The target was the iron-sulfur cluster assembly accessory protein.

Target sequence: MLTVTATAKEKLKETLQEQTTDPEEAIRLIPDPSDPNQLSFTLDKEKEGDHVVESEDGRKVLLVAPDLAPALGEMVMDYQETPEGAGYTISKLAPGK

Starting minibinder sequence: RILNIPLYLPGGPGMGFLRVEDDDGNYVVAMFTVDDDELVFTVPNPSDEQYRRVRREAERIFERVKREYPEPEKLELRIVRERR

The predicted pose of the binder on its target:
Amino acid sequence: MLTVTATAKEKLKETLQEQTTDPEEAIRLIPDPSDPNQLSFTLDKEKEGDHVVESEDGRKVLLVAPDLAPALGEMVMDYQETPEGAGYTISKLAPGK
Amino acid sequence: RILNIPLYLPGGPGMGFLRVEDDDGNYVVAMFTVDDDELVFTVPNPSDEQYRRVRREAERIFERVKREYPEPEKLELRIVRERR
């Protein structure tokens, strides 16, 4: 399963709150429709089989569909700020645990 | 709608996602990575048709990655089919 850091969970919650007031909506990770080798975010409601990530307070913040979630099973989502810009990263989980 | 939020993946040809659609409009997403001179595609629970299409596209990606790989003759292709 995709691992999401505590920092990324909190940033997803902040982003979600800026995008919607609907408590049933969360951010969904999808293959980018314009670039199939990239991922993007949308707003959506939970669907059967989704992998659901919650913030520490229990708010659903990230959804990953069952056809994508297994492909991300060894990956980590984090949030970082760099001189080039701020954003989310997805990277390979370090070997060995 | 797509949100305008930066999301960064590892750079270069060493990681990506291969989305393959079958004749019924269903799709599967394979993830690929390069590690230890091996290009590995992992395909979760594909149909036979989806798997054949993934293999075909993976071979094309493999040749592209090989052209850019520092030591092309060391790079190997591996396709992992997961079934349930």
């Amino acid at each position: 399963m995709l691992t999401v850091t505590a920092t990324a969970k909190e940033k997803l919650k902040e982003t979600l709150q800026e995008q919607t007031t609907d408590p049933e909506e969360a951010i969904r990770l999808i293959p980018d429709p314009s670039d199939p080798n990239q991922l993007s975010f949308t707003l959506d409601k939970e669907k059967e089989g989704d992998h659901v990530v919650e913030s520490e307070d229990g708010r659903k913040v990230l959804l990953v569909a069952p056809d994508l979630a297994p492909a991300l099973g060894e990956m980590v989502m984090d949030y970082q700020e760099t001189p080039e810009g701020a954003g989310y990263t997805i990277s390979k989980l370090a070997p060995g645990k | 709608r797509i949100l305008n939020i930066p999301l960064y993946l590892p750079g270069g040809p060493g990681m990506g996602f291969l989305r393959v659609e079958d004749d019924d409009g269903n799709y599967v997403v394979a993830m690929f990575t390069v590690d230890d001179d091996e290009l590995v595609f992992t395909v979760p629970n594909p149909s036979d048709e989806q798997y054949r299409r993934v293999r075909r596209e993976a071979e094309r990606i493999f040749e592209r990655v090989k052209r850019e790989y520092p030591e092309p003759e060391k790079l190997e292709l591996r396709i992992v089919r997961e079934r349930r």

All structures and outcomes described here came from computational predictions of the interface, and none was measured.

Trial 1 made the replacement Pro44Tyr in the binder's third strand and ranked far better than the starting design. The start could not be placed reliably on the target, whereas the variant settled into a defined position with Tyr44 against the target's helical residues Pro70 and Ala71. An aromatic ring can cover such small nonpolar side chains, and removing a proline may also have let the strand form more regularly. This variant became the current lead.

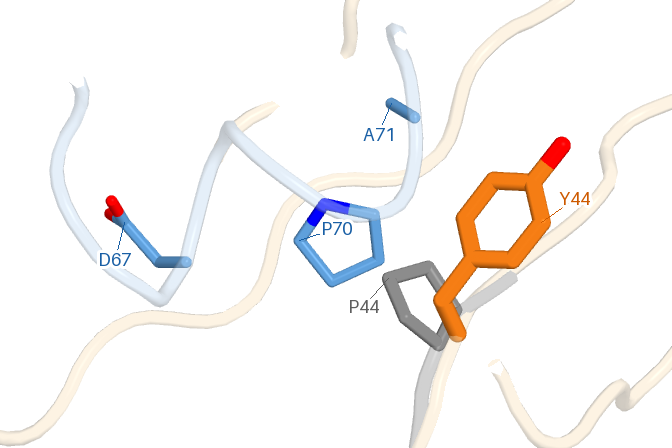
Pro44Tyr, with the old side chain in gray, the new one in orange, and target residues Asp67, Pro70 and Ala71 in blue. Here and below, any dashes link polar atoms that lie close in one sampled model; only those that persist from model to model count as bonds in the text.

Trial 2 combined Pro6Ile and Val29Lys, for a large predicted loss. In the current lead, loop residue Pro6 formed a backbone hydrogen bond with target Tyr88, and Val29, in the second strand, lay against target Asp67 and Leu68. The variant had no dependable binding mode. Lysine might have paired with the aspartate, but its length and charge may have fitted poorly beside the leucine. Neither replacement could be blamed alone.

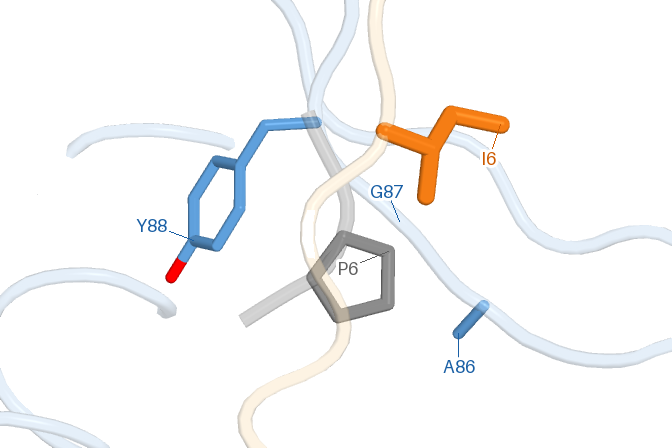
Pro6Ile beside target Ala86, Gly87 and Tyr88.

In trial 3, Leu7Ile was predicted to be harmless but no help, and it was not kept. Leu7, in a binder loop, touched target Leu39, Phe41, Tyr88, Thr89 and Ile90. Isoleucine gave up Tyr88 and Thr89 and picked up Ser40, while binder Ile5 lost contact with target Thr15. This largely hydrophobic patch seemed to accept either isomer.

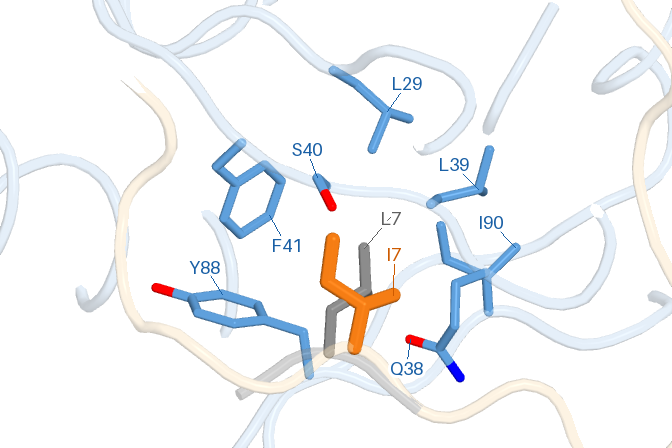
Leu7Ile among target Leu39, Ser40, Phe41, Tyr88 and Ile90.

Phe17Leu, in trial 4, was expected to reduce affinity sharply. From the binder's first strand, Phe17 had nestled among target Leu39, Leu68, Ala71 and Leu72, with its backbone hydrogen-bonded to that of target Pro36. With leucine, the placement of the binder became uncertain. Leucine is also hydrophobic, so the size and flat shape of the ring were probably what suited this cluster.

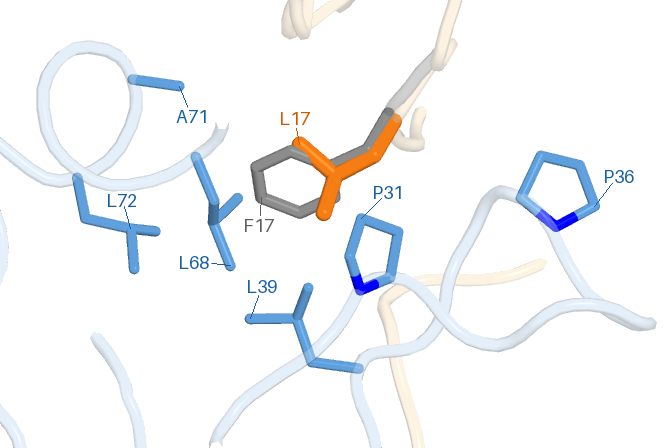
Phe17Leu, laid onto the earlier design's pose, with target Pro36, Leu39, Leu68, Ala71 and Leu72.

Trial 5 tested Val29Ile, which underperformed the current lead in silico by a wide margin. Isoleucine stayed against target Asp67 but touched target Pro31 instead of Leu68, and the salt bridge from binder Arg19 to Asp67 disappeared. A single added methylene group apparently disturbed the packing, which suggested that position 29 had little room to spare.

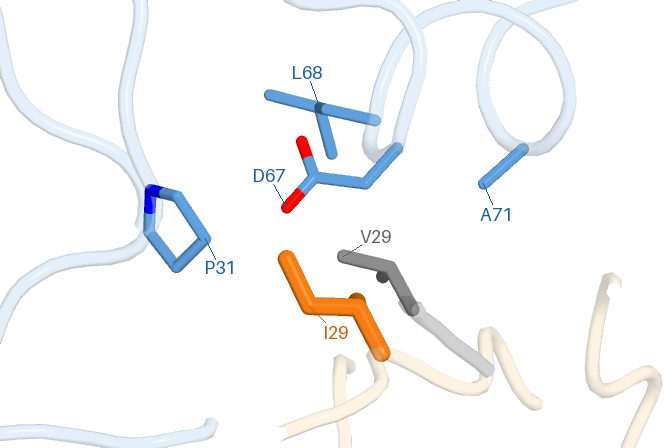
Val29Ile near target Pro31, Asp67, Leu68 and Ala71.

With Val43Tyr, trial 6 ranked far worse. Val43, in the binder's third strand, had made no consistent contact with the target, and the variant yielded no reliable complex, so the contacts did not explain the result. Neighboring side chains in a strand usually point opposite ways, and a bulky ring facing away from Tyr44 may have crowded the binder's own fold.

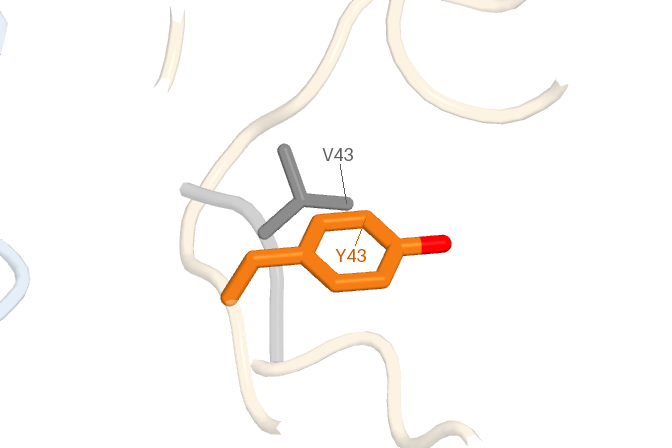
Val43Tyr, with no target residue close enough to be drawn.

Trial 7 paired Tyr8Leu with Tyr27Asn and ranked about level with the current lead, which stayed in place. In the binder's loop, leucine lost the contacts of Tyr8 with target Gly87 and Thr89 but preserved the backbone hydrogen bonds to target Tyr88 and Ile90. In the second strand, Asn27 touched target Asp67 as the tyrosine had, and elsewhere binder Pro10 gained contact with Ile90. Neither ring appeared essential, and position 8 probably contributed mainly through its backbone.

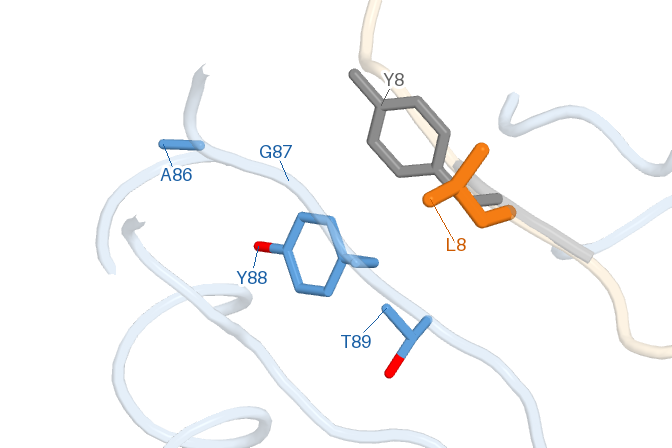
Tyr8Leu alongside target Ala86, Gly87, Tyr88 and Thr89.

Leu3Ala and Arg19Lys, made together in trial 8, were predicted to be very harmful. Leu3, in the binder's N-terminal loop, had rested on target Gln19, Phe41 and Thr42 and shared a backbone hydrogen bond with Phe41. Binder Arg19, in the first strand, had lain against target Pro31 and formed the salt bridge to Asp67. The variant could not be positioned with confidence. Alanine removes most of leucine's packing surface, and lysine keeps arginine's charge with less reach, so either could have contributed.

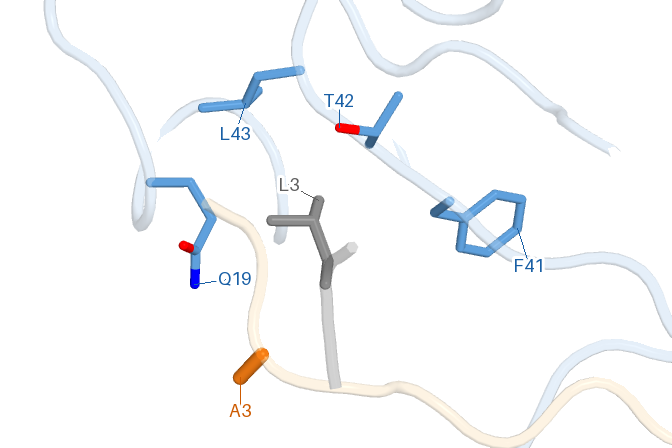
Leu3Ala with target Gln19, Phe41, Thr42 and Leu43.

Trial 9 introduced Gly12Asn and Gly16Pro, and the predicted loss was large. Binder Gly12, in a loop, had only grazed target Asn37, and Gly16, in the first strand, had brushed target Pro36 and Asn37. Such light contacts hardly accounted for the variant's lack of a settled position. Backbone strain was a possible cause, since glycine allows conformations that other residues resist, and proline cannot donate a strand's backbone hydrogen bond.

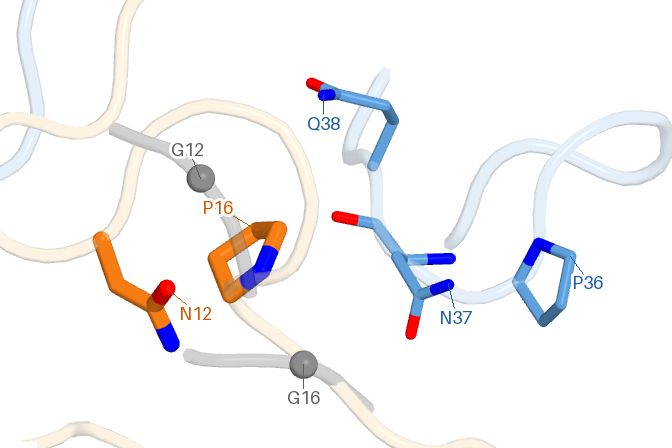
Gly16Pro and Gly12Asn near target Pro36, Asn37 and Gln38.

In trial 10, Leu3Asp with Tyr8Phe ranked far worse than the current lead. No trustworthy arrangement of the two chains emerged. Phenylalanine should still have allowed the backbone bonds from position 8 to target Tyr88 and Ile90, as leucine had in trial 7. Suspicion therefore fell on Asp3, which put a short, charged side chain where leucine had covered target Phe41, although it was not tested alone.

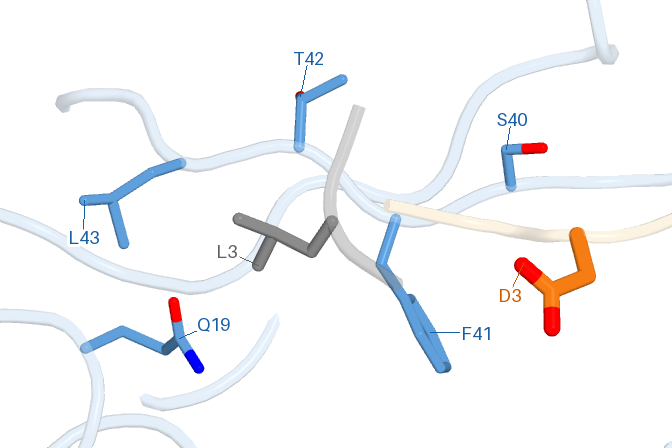
Leu3Asp, laid onto the earlier design's pose, with target Gln19, Phe41, Thr42 and Leu43.

Trial 11 made the single replacement Leu3Tyr, which was expected to reduce affinity greatly. Where leucine had fitted against target Gln19, Phe41 and Thr42, tyrosine left the binder without a clear binding mode. This showed that position 3 was sensitive by itself. Taken with the alanine and aspartate variants, it suggested a need for a medium-sized aliphatic side chain.

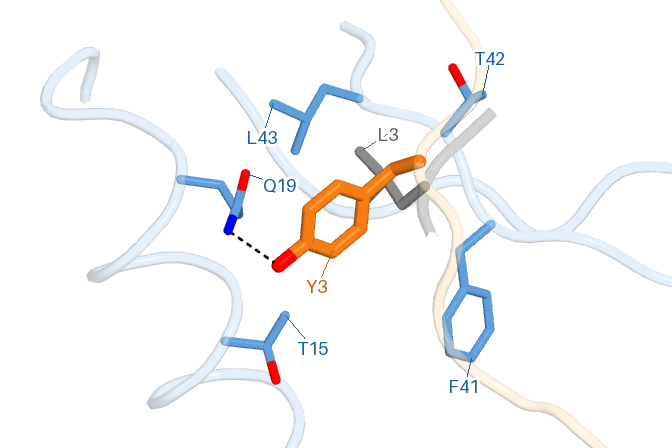
Leu3Tyr beside target Thr15, Gln19, Phe41 and Thr42.

The pair Phe17Tyr and Val29Asn, in trial 12, underperformed heavily in silico. Both original side chains had touched target Leu68, and the variant had no reliable placement. Each replacement brought a polar group to a mostly nonpolar surface, where burial without a hydrogen-bonding partner would probably be costly. Their separate effects could not be told apart.

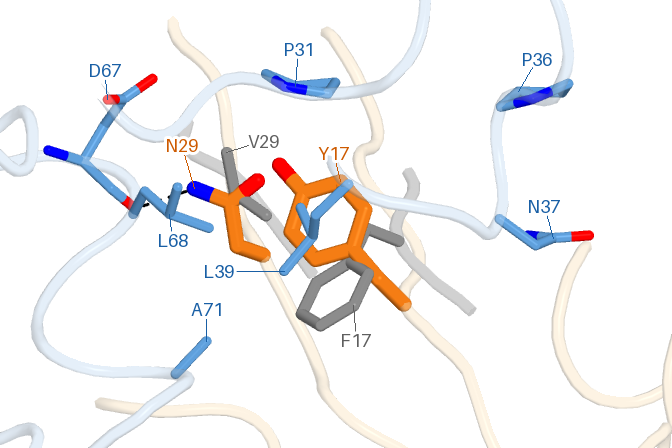
Phe17Tyr and Val29Asn with target Pro36, Leu39, Asp67, Leu68 and Ala71.

Leu7Phe ranked worse in trial 13. The ring kept leucine's contacts with target Leu39, Phe41, Tyr88 and Ile90, lost Thr89, and reached target Leu29 and Met77. Reaching further evidently did not mean fitting better. Since isoleucine had been tolerated here, the patch may have preferred an aliphatic side chain of leucine's size to a larger, rigid ring.

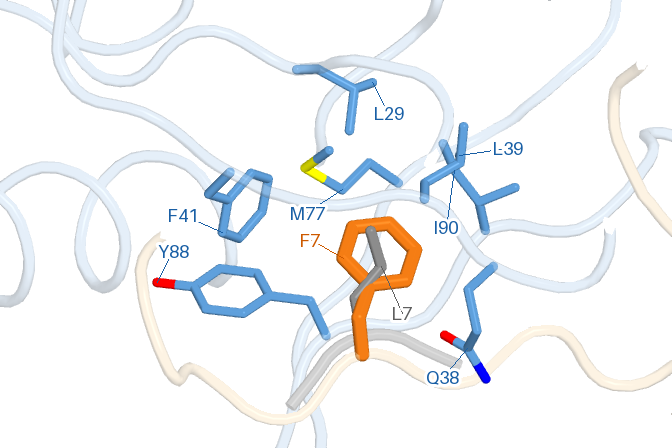
Leu7Phe among target Leu29, Leu39, Phe41, Met77, Tyr88 and Ile90.

Trial 14, Arg19Gln, was predicted to be neutral, and the current lead kept its arginine. The binder's new glutamine still lay against target Pro31 and made a hydrogen bond to target Asp67 in place of the salt bridge. An uncharged polar partner thus seemed sufficient for the aspartate, and the missing salt bridge was probably not the whole explanation for trial 5.

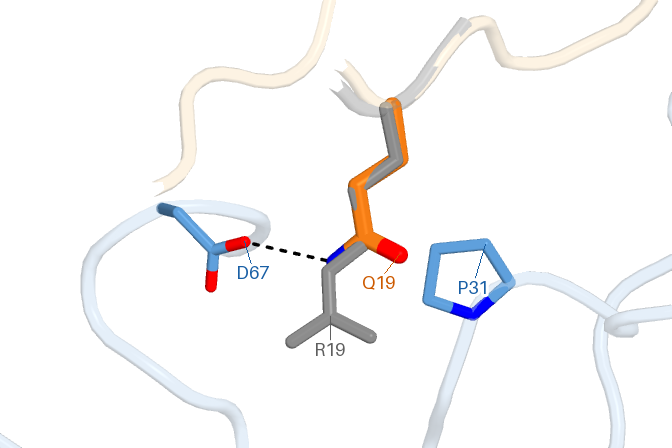
Arg19Gln with target Pro31 and Asp67.

Trial 15 combined Arg1Lys and Thr33Glu, for a predicted gain. At the binder's N-terminus, lysine only skimmed target Phe41, Thr42 and Leu43, just as arginine had. In the second strand, Thr33 had lacked a lasting target contact, whereas Glu33 formed a salt bridge with target Lys92. That charge pair was the likelier source of the gain, though no variant isolated it. Both replacements were carried into the current lead.

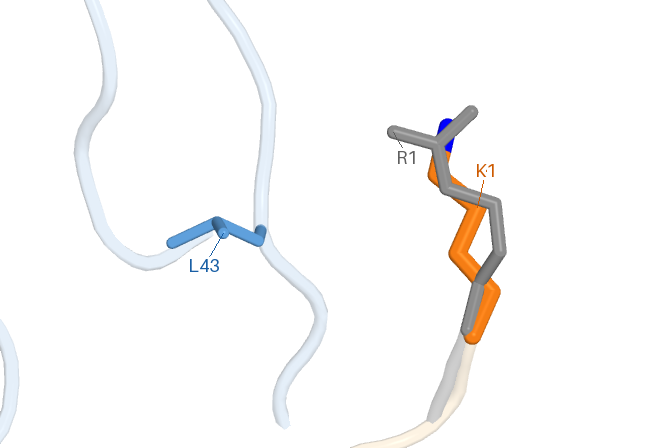
Arg1Lys next to target Leu43.

In trial 16, Phe17Ile with Arg64Ile was predicted to be strongly harmful. Phe17, which in the current lead also reached target Met75, gave way to a side chain that touched only target Asn37, Gln38 and Leu39, and its backbone hydrogen bond moved from Pro36 to Asn37. Binder Pro13 and Met15 lost their own backbone bonds to Asn37, and Arg19 lost its salt bridge. In the binder's helix, Arg64 had made glancing contact with target Pro36, and Ile64 made none that persisted. New contacts from binder Leu3, Tyr27 and Met31 did not compensate. As in trial 4, losing the ring that spanned target Leu68, Ala71 and Leu72 was a plausible cause, but position 64 could have played a part.

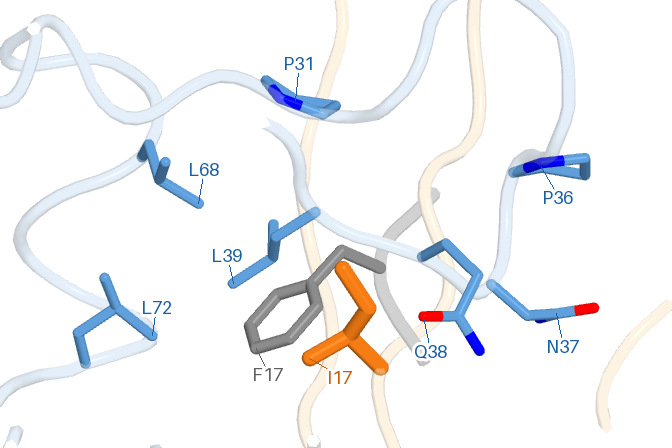
Phe17Ile with target Pro36, Asn37, Gln38, Leu39, Leu68 and Leu72.

Trial 17 joined Leu7Ile to Tyr27Pro and outperformed the current lead in silico, so both were kept. Ile7 again exchanged target Tyr88 and Thr89 for Ser40, and Pro27 touched target Asp67 as tyrosine had. Binder Leu3 gained contact with target Leu43 and binder Ile61 with target Pro36, while binder Ile5 lost target Thr15. Leu7Ile alone had been neutral in an earlier background, which pointed to the proline or to the combination. Proline may have stiffened the local backbone and subtly reseated the binder.

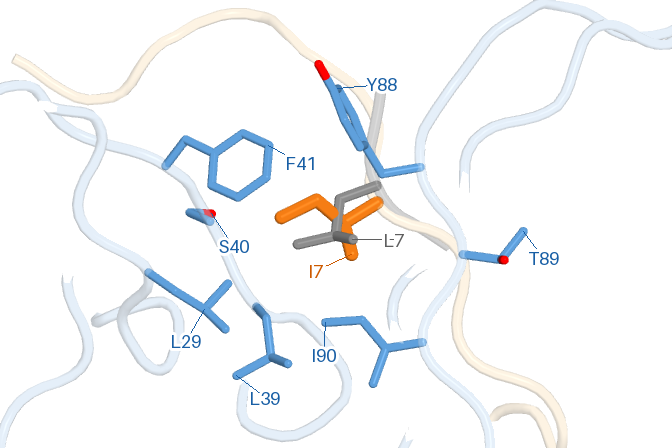
Leu7Ile near target Leu39, Ser40, Phe41, Tyr88, Thr89 and Ile90.

The design from trial 17 was the best overall. It carried Arg1Lys, Leu7Ile, Tyr27Pro, Thr33Glu and Pro44Tyr, ranked far better than the start, and had a confidently predicted interface.

Final sequence: KILNIPIYLPGGPGMGFLRVEDDDGNPVVAMFEVDDDELVFTVYNPSDEQYRRVRREAERIFERVKREYPEPEKLELRIVRERR

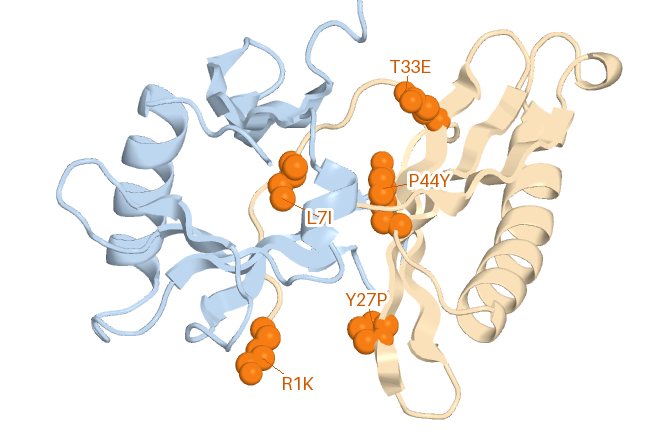
The whole final complex, with the target in pale blue, the binder in pale orange, and the side chains that differ from the start as orange spheres.

The predictions favored a binder that met this target's nonpolar patches with closely fitting side chains. On the binder, that meant leucine at position 3 against target Phe41, leucine or isoleucine at 7 among target Leu39, Phe41 and Ile90, phenylalanine at 17 across target Leu39, Leu68, Ala71, Leu72 and Met75, valine at 29 beside target Leu68, and tyrosine rather than proline at 44 over target Pro70 and Ala71. Around these, the preferred designs had backbone hydrogen bonds from positions 6 and 8 to the target strand bearing Tyr88 and Ile90, arginine or glutamine at 19 for target Asp67, and glutamate at 33 for target Lys92. Positions 8 and 27 did not appear to need rings, and the best design had proline at 27. The predictions disfavored tyrosine at 3 or 43, phenylalanine at 7, an aliphatic substitute at 17 and even slightly more bulk at 29. On the less certain evidence of paired replacements, they also argued against shrinking Leu3, placing polar or charged groups at 3, 17 or 29, and replacing the glycines at 12 and 16.